# Mutational analysis of a nanobody against a Bacteroidota sorting-domain protein

The target was a secretion system C-terminal sorting domain-containing protein from unclassified Bacteroidota, and the sequence may represent only one of its domains. The site comprised a face of β-strands and adjoining loops, approached by a 122-residue nanobody. All structures and binding effects described here come from prediction rather than measurement.

Target sequence: MTDPCFNYTGVEENVSGTEDFSIFPNPTNGIFLIKSNNGINEIKIYNVLGEKIYKIKDCKQMKSIEINLSYYPKGVYFVKINDNNKIYTQKILIK

Starting nanobody: QVQLVESGGGSVQPGGSLRLSCVVSGYNISDLVLGWFRQVPGKGLEWVSGIVSSYNYTYYADSVKGRFTISQDNAKNTVYLQMNSLKPEDTAMYYCAAWILDEENGEIYRYWGKGTQVTVSS

Here is the predicted structure of the unmutated complex.
């Protein structure tokens, strides 16, 4: 069983003290890592129609999560990340 | 205030071509995700094409691939949809849409134009 809330380290990603999160790689083939200095509690991903196509809850404030959307259509998606203090958003391109 | 204004619709015979324009004001299109949707009366909204200028990437619904081309002109703040080999089933109201992300506050804003009618008939 794969838990998408795994803390994933060893990815070459620069997260500064002033940046709250990063998504890498972007553009992606559908597999990407979300890192957050404050931890991650919830992730929601939407397509351009506004449909929620992916959701992870109760991530126990993990700082790193790997997402696999390689089976989804190529295109732009919008990622919302909740760290229990703020909600962040970023676009990703699956190509 | 962000506004999108479509133009270039009209009536054309099957096999014909039209170029739609969407002029954006109040925001620089180089920072946006842009796309075209269409709606046939009595049917839901159908996604047609998108462009992400930051990634220099265009993509299309299967029903229009090879016939339609999305492009943009950043100097004119305008996105285009070149529609070739038009079919009666392409008859619809065509809408331009833009997405603006407020990444630090977690907000996604979507803006629509008023639409431009495309009619393909004999």
């Amino acid at each position: 069983m794969t838990d998408p809330c795994f803390n994933y380290t060893g990815v070459e990603e620069n997260v500064s003290g002033t940046e709250d999160f990063s998504i890498f790689p972007n553009p992606t083939n559908g597999i990407f890592l979300i890192k957050s200095n404050n931890g991650i509690n919830e992730i929601k991903i939407y397509n351009v129609l506004g449909e929620k196509i992916y959701k992870i809850k109760d991530c126990k404030q993990m700082k790193s999560i790997e997402i696999n959307l390689s089976y989804y259509p190529k295109g732009v998606y919008f990622v919302k990340i909740n760290d229990n203090n703020k909600i962040y958003t970023q676009k990703i391109l699956i190509k | 205030q962000v506004q999108l204004v479509e133009s270039g619709g009209g009536s054309v015979q099957p096999g014909g071509s039209l170029r739609l324009s969407c002029v954006v004001s109040g925001y620089n299109i180089s920072d946006l995700v842009l796309g075209w949707f269409r709606q046939v009366p009595g049917k839901g909204l159908e996604w047609v094409s998108g462009i992400v200028s930051s990634y220099n990437y265009t993509y299309y619904a299967d029903s229009v691939k090879g016939r339609f081309t999305i492009s943009q002109d950043n100097a004119k703040n305008t996105v285009y949809l070149q529609m070739n080999s038009l079919k009666p089933e392409d008859t619809a109201m065509y809408y331009c849409a833009a997405w603006i992300l407020d990444e630090e506050n977690g907000e996604i804003y979507r803006y629509w134009g008023k639409g431009t009618q495309v009619t393909v008939s004999s």

Numbering runs sequentially along each chain rather than following an antibody scheme. All mutations were in the nanobody, and each design was compared with the template, the best design up to that point.

## 1. Y57V+E103S

Y57V+E103S was predicted to stabilize the complex and became the template. In CDR2, Tyr57 had contacted target Leu93 and Lys95, whereas valine reached only Leu93. In CDR3, Glu103 had touched target Thr89 and Gln90 and shared a backbone hydrogen bond with Thr89, which serine merely grazed. The gain may have arisen nearby: binder Val52 now met target Leu93, while binder Tyr59 touched target Lys74 and hydrogen-bonded to the Ile94 backbone. Neither mutation could be credited alone.

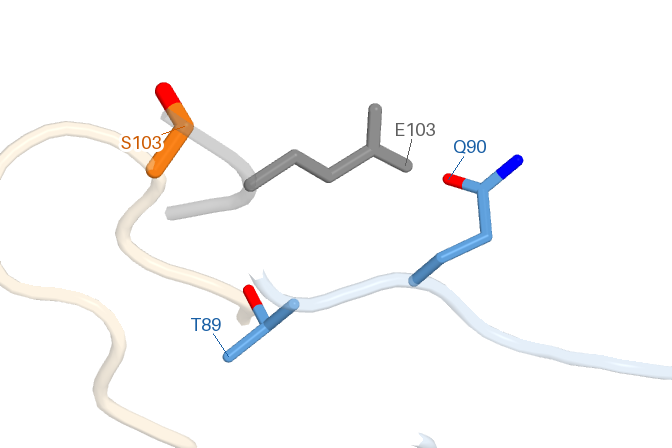
E103S beside target Thr89 and Gln90, with the old side chain in gray, the new in orange and target residues in blue. Only one of the repeated predictions is pictured each time, with dashes for its possible hydrogen bonds; some don't hold up in repeat predictions, and the text doesn't count them.

## 2. L34N+Y55F

With L34N+Y55F, predicted affinity decreased sharply. Leu34 in CDR1 had made no steady contact, while Tyr55 in CDR2 had rested against target Asn26, Pro27, Lys91 and Leu93. No reliable binding geometry emerged, and the two effects could not be separated.

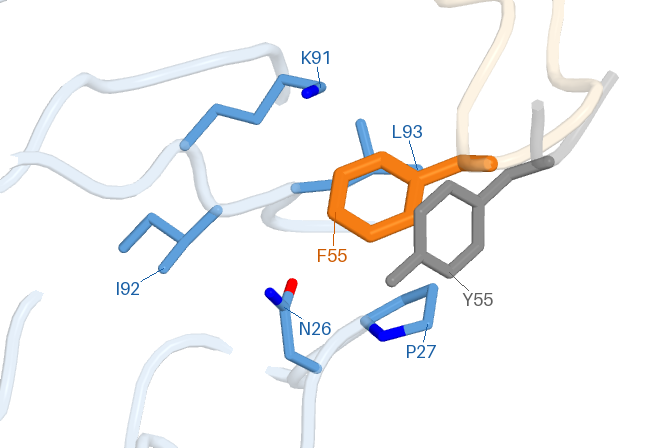
Y55F with target Asn26, Pro27, Lys91 and Leu93.

## 3. Y55F

Y55F alone was expected to give a weaker binder, again with uncertain placement. Phenylalanine keeps the ring but lacks the hydroxyl, suggesting that this polar group suited the surroundings of target Asn26, to which Tyr55 had hydrogen-bonded in the starting design.

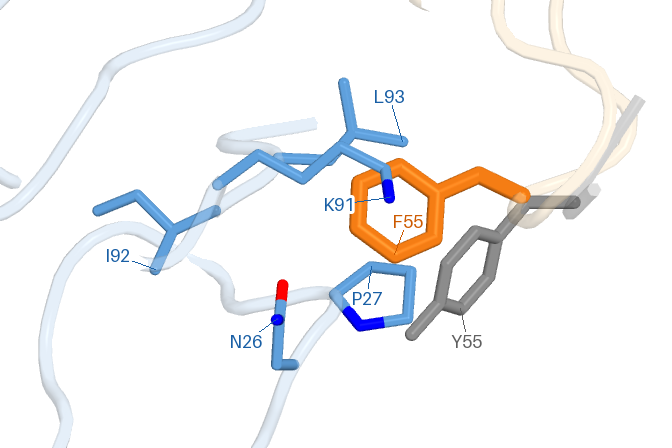
Y55F near target Asn26, Lys91 and Leu93.

## 4. Y59F+I108V

Y59F+I108V was predicted to destabilize the complex. Phe59 in CDR2 still lay on target Lys74, Gly75 and Val76, but lost the tyrosine's hydrogen bond to the Ile94 backbone. In CDR3, Ile108 had covered target Phe78, Lys80 and Thr89, while the shorter valine reached only Phe78. Either loss may have outweighed the hydrogen bonds gained elsewhere in CDR3.

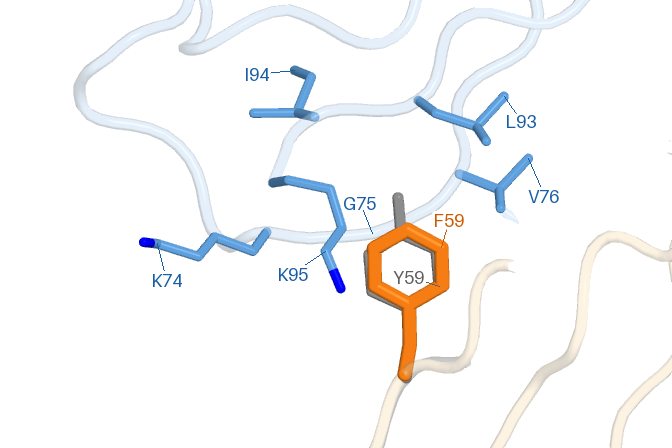
Y59F with target Lys74, Gly75, Val76 and Ile94.

## 5. I108F

Predicted affinity decreased with I108F, and the nanobody could not be placed with confidence. A rigid aromatic ring may have been too bulky for the space isoleucine filled among target Phe78, Lys80 and Thr89.

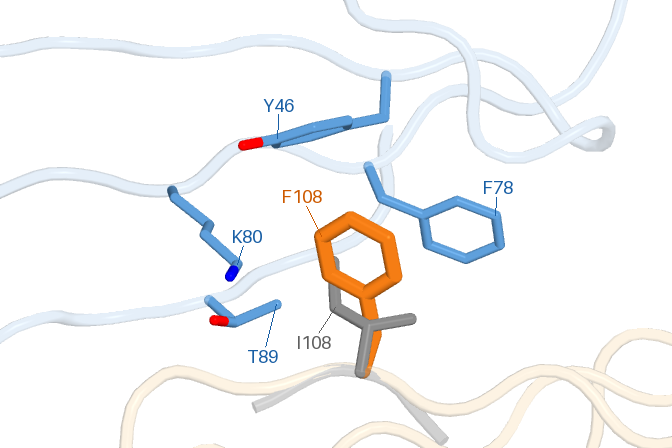
I108F with target Tyr46, Phe78, Lys80 and Thr89.

## 6. R110W

R110W was expected to be a much stronger binder and became the template. Arg110 in CDR3 had hydrogen-bonded to the backbone of target Val48; tryptophan instead lay against target Leu49, plausibly shielding this hydrophobic loop residue from water.

The whole nanobody also shifted. Framework Trp47 replaced Phe37 against target Leu49, binder Val33 moved from target Val76 and Lys91 to Val48, and binder Val52 gained target Val76. The benefit may therefore have extended beyond one contact.

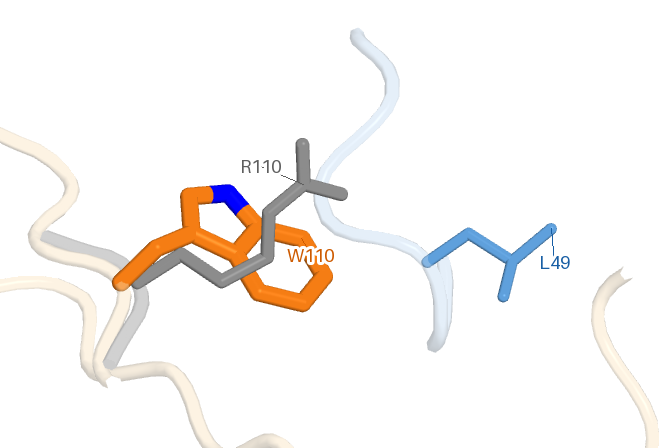
R110W and target Leu49, with the old binder superposed on the new pose.

## 7. Y59R+L101I

Y59R+L101I was predicted to destabilize the complex severely. In the shifted template, Tyr59 touched target Val48 and hydrogen-bonded to the Val76 backbone, while Leu101 in CDR3 sat among target Tyr46, Phe78, Lys80 and Thr89. Both positions were thus disturbed, and no dependable model remained to show which mattered more.

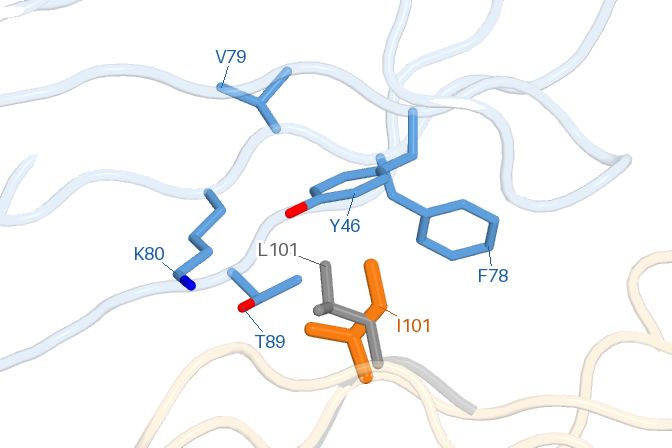
L101I among target Tyr46, Phe78, Lys80 and Thr89.

## 8. Y59V+S103L

For Y59V+S103L, predicted affinity decreased steeply, leaving the binding geometry unresolved. Ser103 had only brushed target Ile87 and Thr89. Valine at position 59 lacks tyrosine's reach and hydroxyl, so lost contacts with target Val48 and Val76 were a plausible cause, although the added leucine could not be excluded.

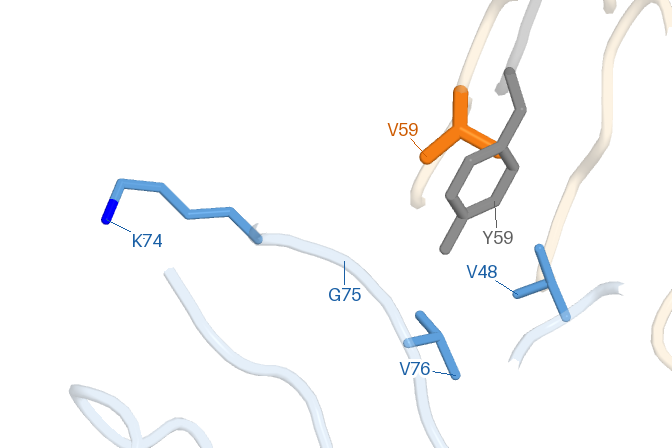
Y59V beside target Val48, Gly75 and Val76.

## 9. L101I

L101I by itself was expected to be a far weaker binder. Isoleucine kept target Tyr46 but lost Phe78, Lys80 and Thr89. Because the two residues are isomers, shape was the likely explanation: branching next to the backbone apparently fitted this surface poorly.

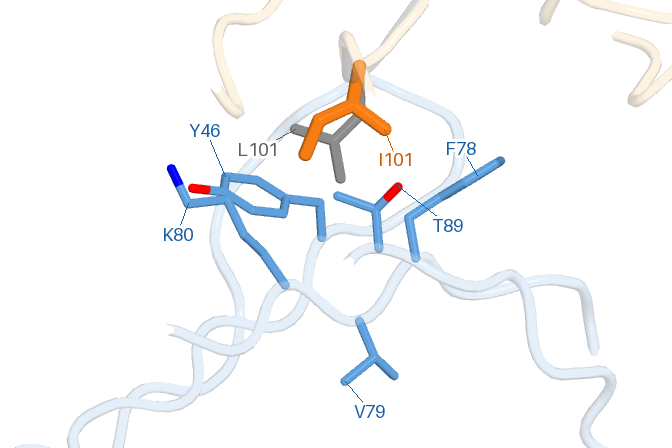
L101I with target Tyr46, Phe78, Lys80 and Thr89.

## 10. L101T+D102L

A large decrease in predicted affinity followed L101T+D102L, with no trustworthy placement. Asp102 had scarcely reached target Thr89. Threonine is β-branched like isoleucine, but smaller and polar, so it may have failed to replace leucine's packing, though its effect was not isolated.

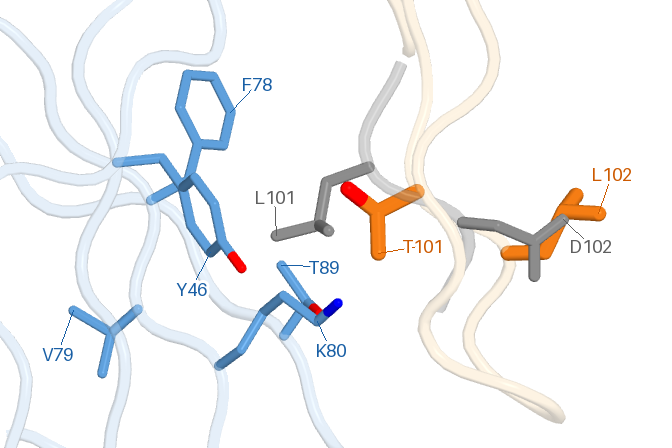
L101T+D102L near target Tyr46, Phe78, Lys80 and Thr89.

## 11. L34N+N105S

L34N+N105S was predicted to stabilize the complex and was adopted as the template. Position 34 had no lasting target contact before or after, and position 105 in CDR3 only skimmed target Ile87 in both. Binder Tyr55, however, gained hydrogen bonds to target Asn26 and the Lys91 backbone. An indirect adjustment of the loops was possible, but could not be assigned to either mutation.

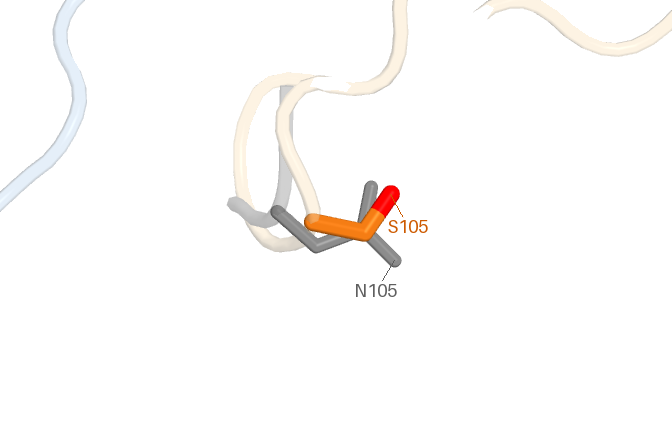
N105S, with no target residue close enough to be drawn.

## 12. Y109E

Y109E was expected to be a weaker binder. Neither tyrosine nor glutamate at this CDR3 position touched the target consistently, so contacts did not explain the result.

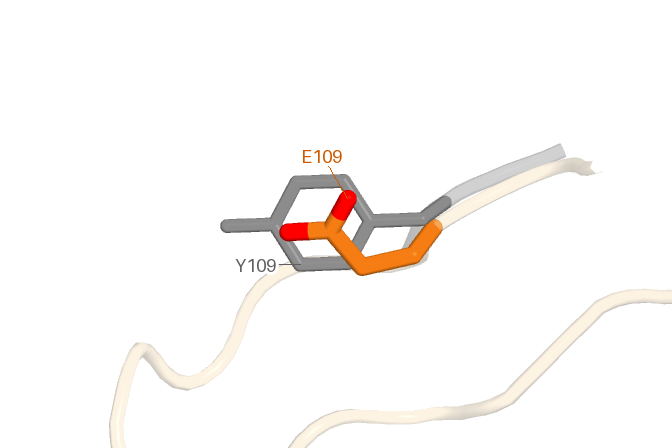
Y109E, with no target residue near enough to show.

## 13. I100N

I100N was predicted to destabilize the complex greatly, although neither residue made a steady target contact. The hydrophobic isoleucine may have supported CDR3 internally, positioning its neighbours Trp99 and Leu101.

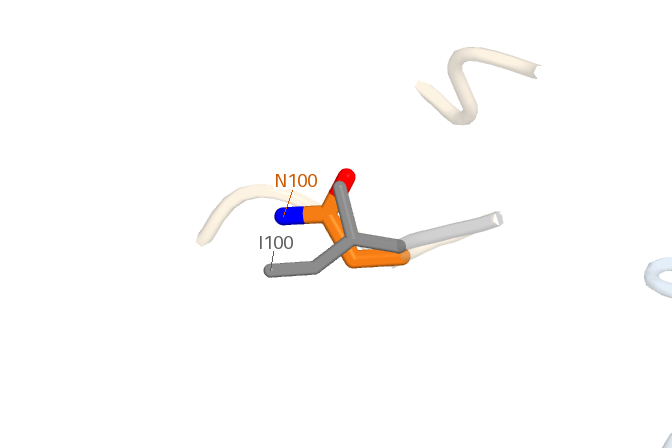
I100N, with no target residue within drawing range.

## 14. S54E+Y55F

Predicted affinity decreased for S54E+Y55F. In CDR2, Glu54 replaced serine's hydrogen bond to target Lys91 with a salt bridge. Phe55 retained packing on target Val76, Lys91 and Leu93 and added Ile92, but lost the hydrogen bonds to Asn26 and the Lys91 backbone. As in design 3, the missing hydroxyl was a likely cause, and the salt bridge evidently did not compensate.

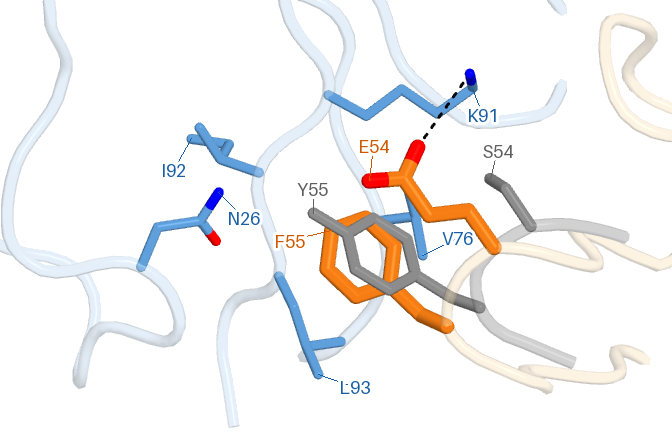
S54E+Y55F with target Asn26, Val76, Lys91 and Leu93.

## 15. V57F+W110R

V57F+W110R was expected to be a much weaker binder and yielded no convincing complex. Val57 had rested on target Val76, and Trp110 on target Leu49. Reversing the mutation of design 6 probably contributed, while the effect of the larger residue at 57 remained unknown.

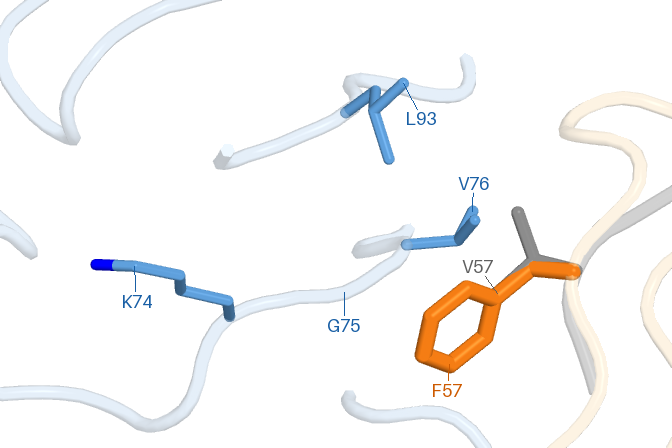
V57F near target Lys74, Gly75, Val76 and Leu93, with the variant superposed on the earlier design's pose.

## 16. L101F+S103G

With L101F+S103G, predicted affinity decreased markedly. Phe101 kept leucine's contacts with target Tyr46, Lys80 and Thr89 and added Phe78, while Gly103 lost serine's marginal contact with target Thr89. Contacts alone did not account for this outcome; a strained ring or a more flexible loop might have been responsible.

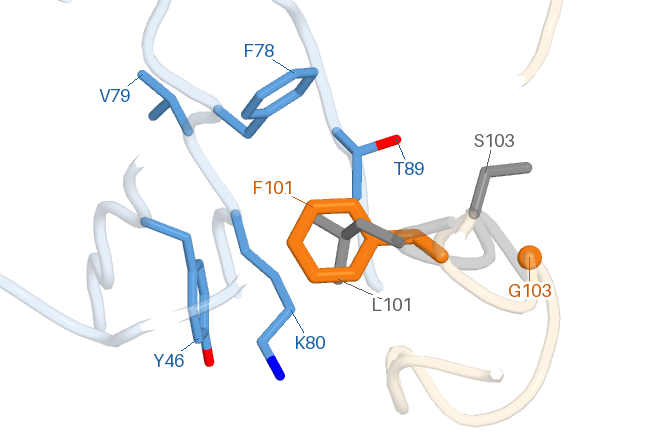
L101F+S103G with target Tyr46, Phe78, Lys80 and Thr89.

## What the target favors

Design 11 was the best overall, carrying L34N+Y57V+E103S+N105S+R110W. It had a confidently modelled interface and was expected to be a much stronger binder than the starting nanobody.

Final nanobody: QVQLVESGGGSVQPGGSLRLSCVVSGYNISDLVNGWFRQVPGKGLEWVSGIVSSYNVTYYADSVKGRFTISQDNAKNTVYLQMNSLKPEDTAMYYCAAWILDSESGEIYWYWGKGTQVTVSS

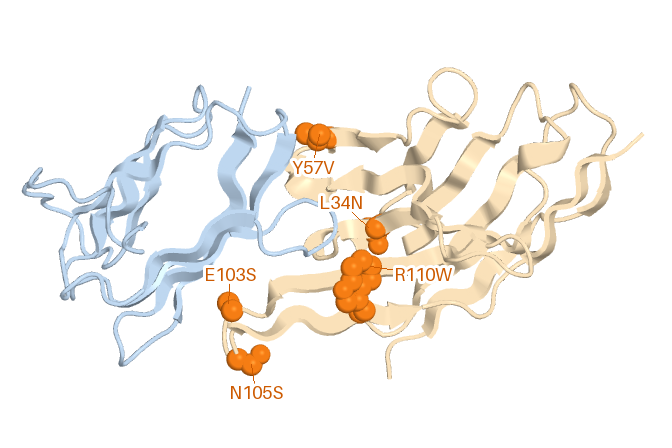
The final complex, with the target in pale blue, the binder in pale orange and side chains that differ from the start as orange spheres.

The predictions favored hydrophobic cover for the target's Val48–Leu49 loop, supplied by binder Trp47, Trp99 and Trp110. On the strands, they favored leucine at binder position 101, against target Tyr46, Lys80 and Thr89, with Ile108 alongside on Tyr46. Binder valines 33, 52 and 57 covered target Val76 and Phe78. Polar anchoring came from binder Tyr55, bonded to target Asn26 and the Lys91 backbone, from binder Ser54 at target Lys91, and from binder Tyr59 at the target Val76 backbone.

The predictions argued against removing the Tyr55 hydroxyl, β-branching at 101, arginine at 110 and, in the earlier pose, phenylalanine at 108. Replacing Tyr59 was also disfavored, though only tested alongside other mutations. Finally, they favored keeping binder Ile100 and Tyr109 over the polar replacements tried, even though neither residue steadily touched the target.